Engineer: The target is the sulfurtransferase TusE from Buchnera aphidicola subsp. Baizongia pistaciae: MNYIPDWNEELAKKIAKSEFINMTPDHWEIIYIIRNFYLNFNLAPSIRILIKTLEKMKYNKKKCSSRYLLKLFPKNPIKQASKIAGVPKTNDCI

The starting design is a 70-residue minibinder: PSAKEQVLALLRELGAERSVRGLERNRDTSRTFYIMLEPLLGSLERMAARHRARAAGTPPPPGAEAKDKN

Co-folded model of the target and the binder:
Amino acid sequence: MNYIPDWNEELAKKIAKSEFINMTPDHWEIIYIIRNFYLNFNLAPSIRILIKTLEKMKYNKKKCSSRYLLKLFPKNPIKQASKIAGVPKTNDCI
Amino acid sequence: PSAKEQVLALLRELGAERSVRGLERNRDTSRTFYIMLEPLLGSLERMAARHRARAAGTPPPPGAEAKDKN
Repeated sequence: MNYIPDWNEELAKKIAKSEFINMTPDHWEIIYIIRNFYLNFNLAPSIRILIKTLEKMKYNKKKCSSRYLLKLFPKNPIKQASKIAGVPKTNDCI
Repeated sequence: PSAKEQVLALLRELGAERSVRGLERNRDTSRTFYIMLEPLLGSLERMAARHRARAAGTPPPPGAEAKDKN
């Protein structure tokens, strides 16, 4: 699925519910980082890029680990968060 | 060269034409843009190094992390 220009938070909540995720402010922060990354680079970030971006945006290391991301998105953080963010998974061979 | 120019060069090397065109048109100079640009550059450097190793016929390091972390 390509970038969704009519994406909104109500749609994102529906997708999160289908992933058994109750959205919190910490979830929304991750979603908007992914959307901004896609807007700037036309790419979905890898988990490594997401963690390093969080490290540069925050001084609180507790919320910048793969362990923390798995608490928010238990099956697969990038896959689940990108789905909720409405960002396509295509072209991730980069 | 700037970090943006380095990212563009690596994207071209890897054949990511849509990302190249989007980034060339991008006029973002915000802090958020540059914060995201650095980790992207690091990731692309590792991908390009693996791509070059394959072209030279040497085995790529399989996820071996030579990049430091802070």

How does it sit on the target?

Analyst: All structures and binding effects here are computed predictions, with no laboratory measurement behind them. The binder docks mainly through its second and third helices. Its Leu23, Phe33, Met36, Leu37 and Leu40 gather around target Phe41, whose backbone forms a hydrogen bond with binder Ser19. Along helix 3, Ile35, Glu38, Pro39, Ser43 and Arg46 face the target stretch from Arg48 to Met57, while Met47 reaches target Ile94.

Engineer: Each step is compared with the best design so far, the parent sequence. What does N70S do?

Analyst: Predicted binding is essentially unchanged. Asn70, at the end of the binder's tail, has no steady partner, and serine only grazes target Lys79 and Cys93. The parent sequence stays.

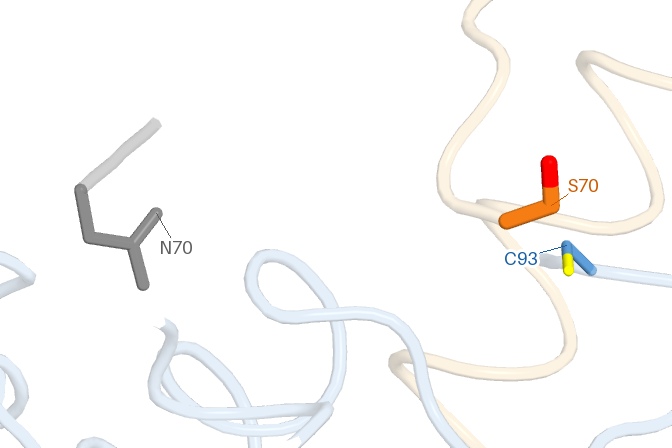
N70S near target Cys93, with the old binder overlaid on the new pose, the old side chain gray, the new one orange and the target residue blue. Dashes in these pictures mark polar contacts in a single prediction; the text goes by what most predictions agree on, which may be fewer bonds.

Engineer: What about M36S/R46D/E65D?

Analyst: It is far inferior by the score, with no reliable pose. In the parent sequence, Met36 lies against target Asn36, Phe37 and Phe41, Arg46 sits beside target Arg48, and Glu65 is free in the tail. Serine probably gives up too much hydrophobic surface, though the three mutations cannot be separated.

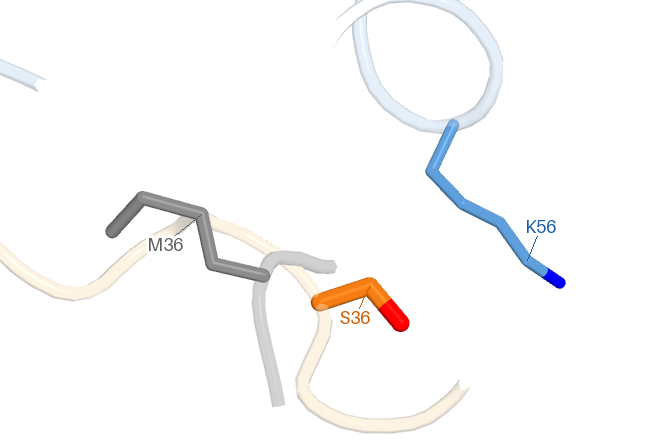
M36S with target Lys56, the old binder overlaid on the new pose.

Engineer: How does A16I/P39M/L40M fare?

Analyst: It is about level by the score and is not kept. Binder Ile16, in a loop, brushes target Ile94. Pro39 meets target Ile49 and Lys52, whereas its replacement meets Lys52 and Lys56. Met40 keeps leucine's contacts with target Phe37 and Phe41 and adds Ile94. Gains may be offset by losses, such as binder Phe33 leaving target Phe41.

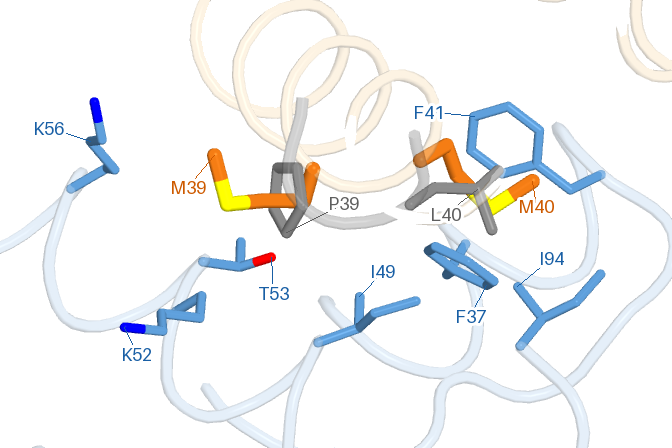
L40M and P39M among target Phe37, Phe41, Ile49, Lys52, Lys56 and Ile94.

Engineer: And L23I/R46Q?

Analyst: Predicted binding is much weaker. Binder Ile23 still rests on target Phe41, and Gln46 replaces a like-charge pairing with a hydrogen bond to target Arg48, which looks favorable. Binder Ser19 shifts its hydrogen bond from the backbone of target Phe41 to that of Asn42, and binder Ile35 loses target Met57. These changes do not clearly explain so large a drop.

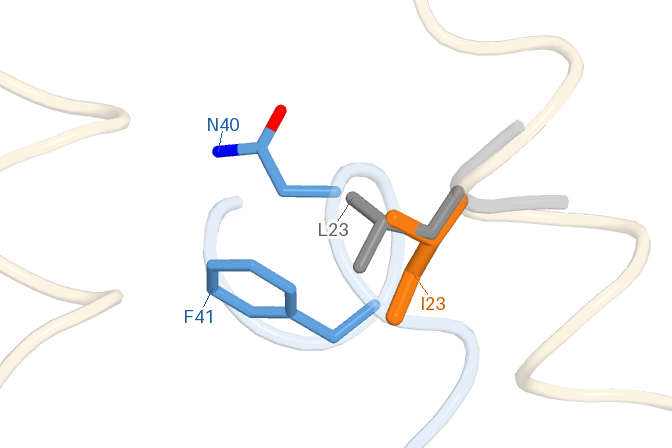
L23I beside target Asn40 and Phe41.

Engineer: What comes of M36T/L44I/R46D?

Analyst: The variant is far inferior by the score and cannot be placed with confidence. All three mutations lie in helix 3, where Leu44 only skims target Ile94. Short, branched threonine may fail to cover the target's aromatic rings as methionine does. However, this step shares R46D with the M36S variant, so the aspartate is also suspect.

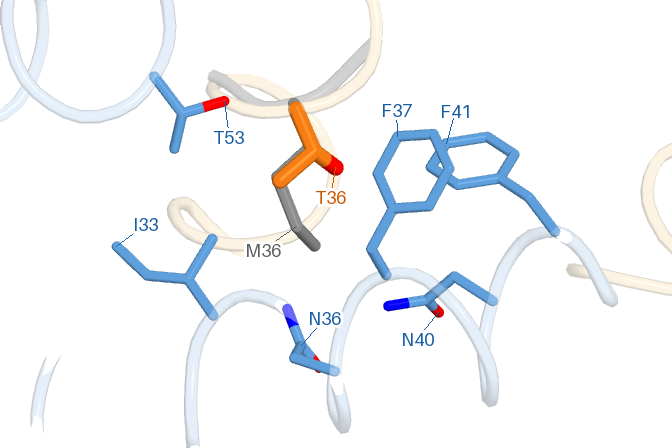
M36T facing target Asn36, Phe37, Phe41 and Thr53.

Engineer: What does N26H do?

Analyst: It makes no real difference to predicted binding, so the parent sequence stands. At this binder loop position, histidine forms a hydrogen bond to target Asn40 just as asparagine does, suggesting that either polar group can serve.

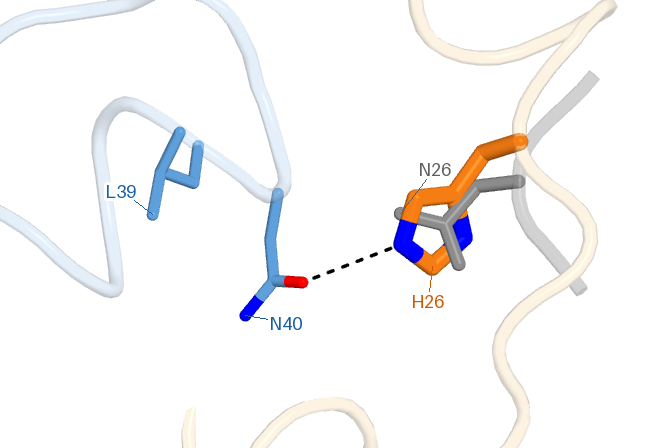
N26H next to target Leu39 and Asn40.

Engineer: And D28Y?

Analyst: The two designs are comparable by the score, and Asp28 stays. Both aspartate and tyrosine make only glancing contact with target Asn40 from the binder's loop, so the ring apparently finds little to cover.

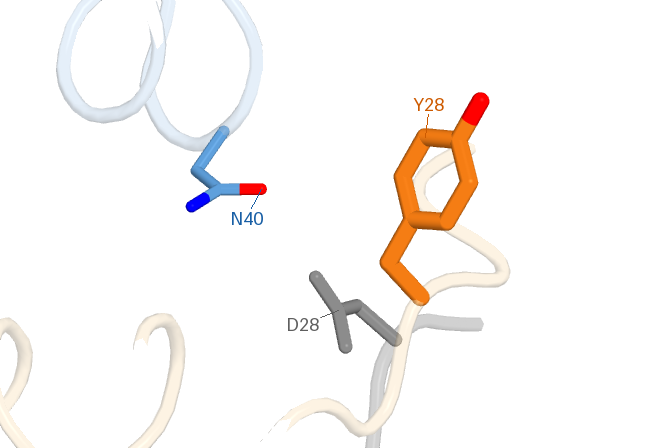
D28Y near target Asn40.

Engineer: How about M36F/P59K/K69N?

Analyst: Predicted binding is weaker. Binder Phe36 retains methionine's partners, target Asn36, Phe37 and Phe41, and adds Thr53. In the tail, position 59 remains unengaged and Asn69 just reaches target Asp92. Meanwhile, binder Ser19 loses its hydrogen bond to target Phe41, and binder Ile35 leaves target Lys56. A rigid ring may displace neighbors that flexible methionine accommodates, although M36F is not isolated here.

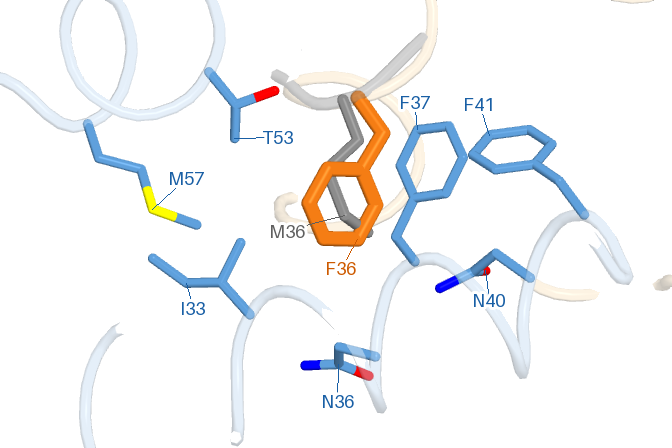
M36F among target Asn36, Phe37, Phe41, Thr53 and Met57.

Engineer: What happens with F33I/L40I/M47Y?

Analyst: By the score it is greatly inferior, and no dependable pose emerges. Three helix 3 contacts change together: Phe33 on target Asn40 and Phe41, Leu40 on target Phe37 and Phe41, and Met47 on target Ile94. The replacements are still largely hydrophobic, which suggests that shape matters, without showing at which position.

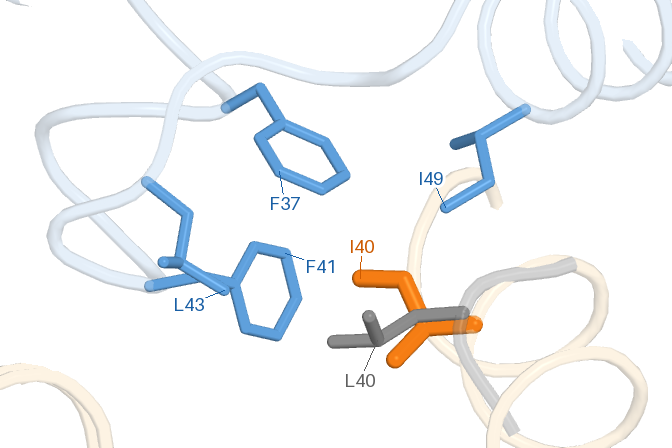
L40I with target Phe37, Phe41, Leu43 and Ile49.

Engineer: And N26L/F33S?

Analyst: Predicted binding is far weaker, and the docking becomes uncertain. Leucine's side chain cannot make the hydrogen bond from binder Asn26 to target Asn40, and serine cannot replace the ring of binder Phe33 against target Asn40 and Phe41. Either loss could be responsible.

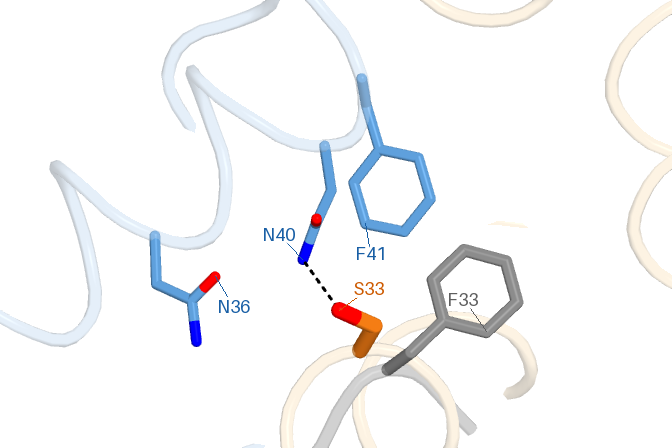
F33S opposite target Asn36, Asn40 and Phe41.

Engineer: What does A16V/M36E/K67Y give?

Analyst: A design far inferior by the score, without a trustworthy pose. Binder Ala16 and Lys67 are loop residues with no steady partners, so suspicion falls on position 36. Burying a charged glutamate against target Phe37 and Phe41 would probably be costly.

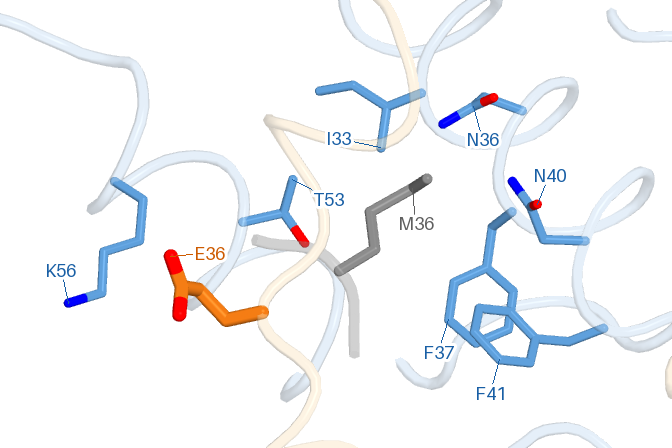
M36E amid target Asn36, Phe37, Phe41 and Lys56.

Engineer: How does E65W compare?

Analyst: Predicted binding stays about the same, and the mutation is dropped. Where glutamate has no steady contact, tryptophan grazes target Asp92 and Cys93. Binder Lys67 gains a backbone hydrogen bond to target Asp92, but binder Glu38 loses its salt bridge to target Lys56, possibly an even trade.

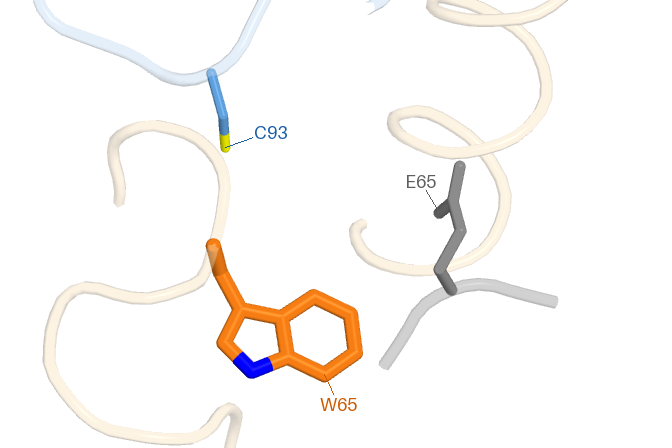
E65W near target Cys93, the old binder overlaid on the new pose.

Engineer: What about I35Q/M36L?

Analyst: It is much inferior by the score, and its placement is unreliable. Binder Ile35 normally lies across target Thr53, Lys56 and Met57. Polar glutamine may suit that patch poorly, and branched leucine may not fit where Met36 does. Their effects cannot be told apart.

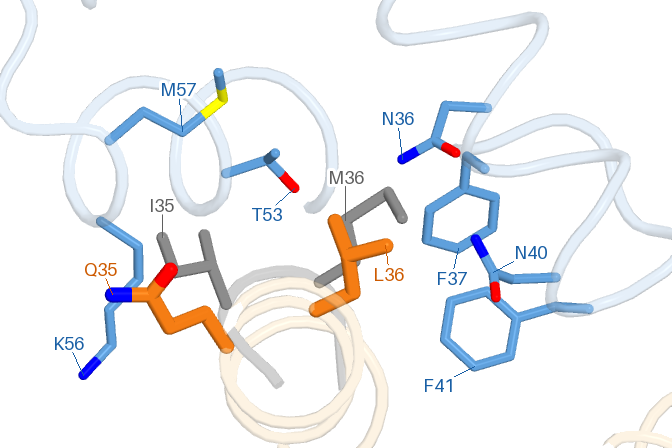
M36L and I35Q facing target Phe37, Phe41, Thr53, Lys56 and Met57.

Engineer: And R18K/G22A?

Analyst: Predicted binding is much stronger, and this becomes the parent sequence. Both mutations are in helix 2. Lys18, like arginine, only brushes target Asn42. Gly22 has no steady contact, whereas Ala22 sits against target Phe41, and binder Asp28 gains a hydrogen bond to target Asn40. The added methyl plausibly fills a gap and steadies the helix, since alanine favors helices more than glycine does. The credit still belongs to the pair.

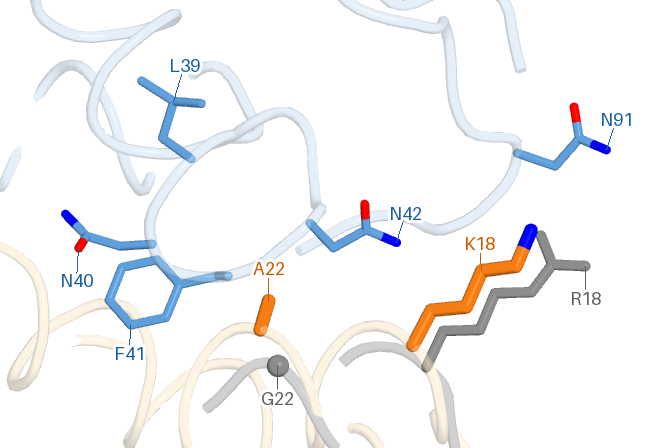
G22A and R18K beside target Asn40, Phe41 and Asn42.

Engineer: What does S19W/I35D/E38Q do on that background?

Analyst: It leaves predicted binding far weaker, with no convincing pose. Bulky tryptophan replaces the serine that bonds to the backbone of target Phe41. Aspartate puts a charge where binder Ile35 covers target Thr53 and Met57, and glutamine cannot form Glu38's salt bridge with target Lys56. Any of these could contribute.

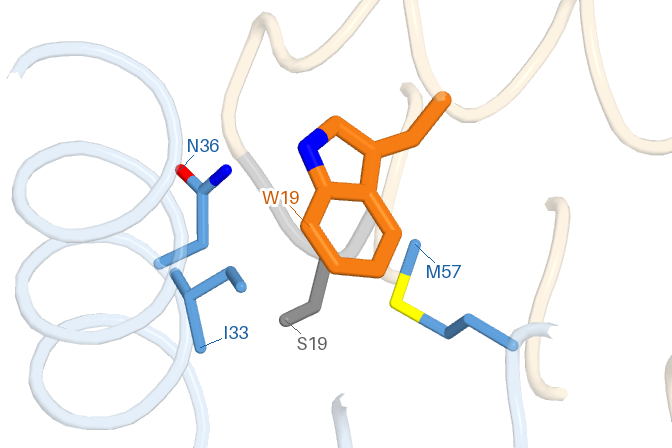
S19W with target Ile33, Asn36 and Met57, the old binder overlaid on the new pose.

Engineer: How about S43W/N70D?

Analyst: It is slightly inferior by the score. In helix 3, Trp43 keeps serine's contact with target Ile49 and adds Ser46 and Ile94. Binder Asn70 rests on target Arg48 in the parent sequence, while Asp70 forms a salt bridge with it and meets target Ile47. These apparent gains do not explain the small decline.

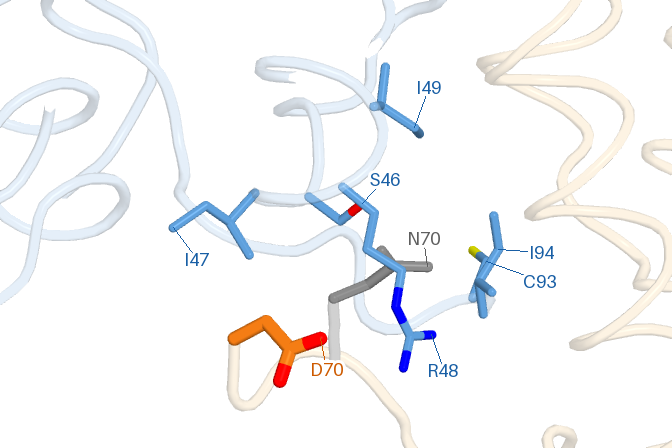
N70D near target Ser46, Ile47, Arg48 and Ile49.

Engineer: And A16M?

Analyst: This one is superior by the score and is carried forward. Alanine has no steady partner, but methionine reaches from the binder's loop to target Leu43. New packing also appears between binder Asn26 and target Asn40, and from binder Met47 and Lys69 to target Cys93. A long, flexible hydrophobic chain seems to suit the site. Isoleucine and valine appear there only alongside other mutations, so they offer no clean comparison.

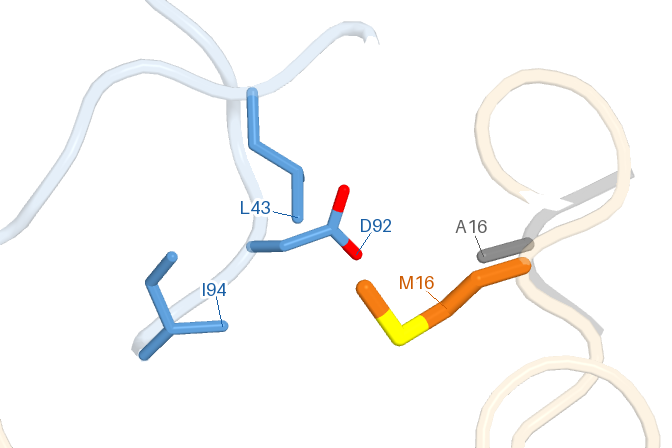
A16M with target Leu43, Asp92 and Ile94.

Engineer: What comes of N26S/K67A/K69N?

Analyst: Predicted binding is slightly stronger, making this the parent sequence. Binder Ser26 preserves the hydrogen bond to target Asn40 without asparagine's packing. In the tail, Ala67 skims target Cys93 and Ile94, where lysine has no steady contact. Asn69 only grazes Cys93, giving up Lys69's packing against target Ser46, Cys93 and Ile94. The contacts offer no clear reason for the gain.

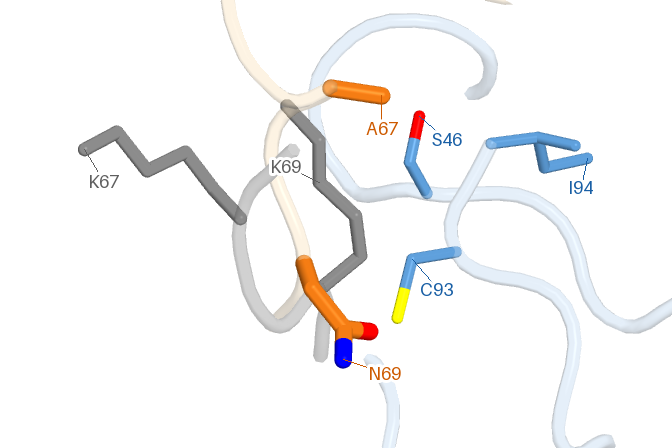
K69N and K67A near target Ser46, Cys93 and Ile94.

Engineer: Which design is best overall?

Analyst: The one carrying A16M/R18K/G22A/N26S/K67A/K69N. It is far superior to the start by the score, and its interface is predicted with confidence: PSAKEQVLALLRELGMEKSVRALERSRDTSRTFYIMLEPLLGSLERMAARHRARAAGTPPPPGAEAADNN

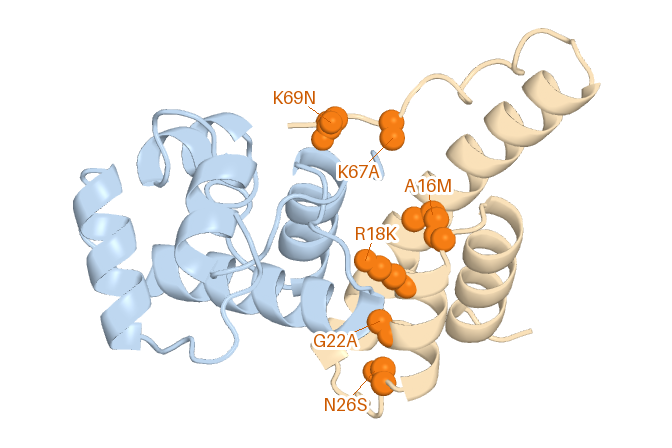
The whole final complex, with the target pale blue, the binder pale orange and the side chains that differ from the start as orange spheres.

Engineer: So what does this target want from a binder?

Analyst: The predictions favor a closely fitted hydrophobic shell around target Phe41 and neighboring Phe37, built from binder Ala22, Leu23, Phe33, Met36, Leu37 and Leu40. That means a small side chain at 22, an aromatic ring at 33, flexible methionine at 36, and leucine or possibly methionine at 40. Binder Ile35 extends the nonpolar surface to target Thr53 and Met57, and Met16 extends it to target Leu43.

At the rim, they favor hydrogen bonds: binder Ser19 to the backbone of target Phe41, and serine, asparagine or histidine at binder position 26 to target Asn40.

They argue against short, polar or charged replacements at binder positions 33, 35 and 36, and against assuming that hydrophobic residues are interchangeable, although that evidence comes from combined mutations. Every variant replacing binder Arg46 also fares poorly, always with other mutations, so relieving its like-charge pairing is no assured benefit. Single mutations that add only glancing tail contacts leave predicted binding about where it is.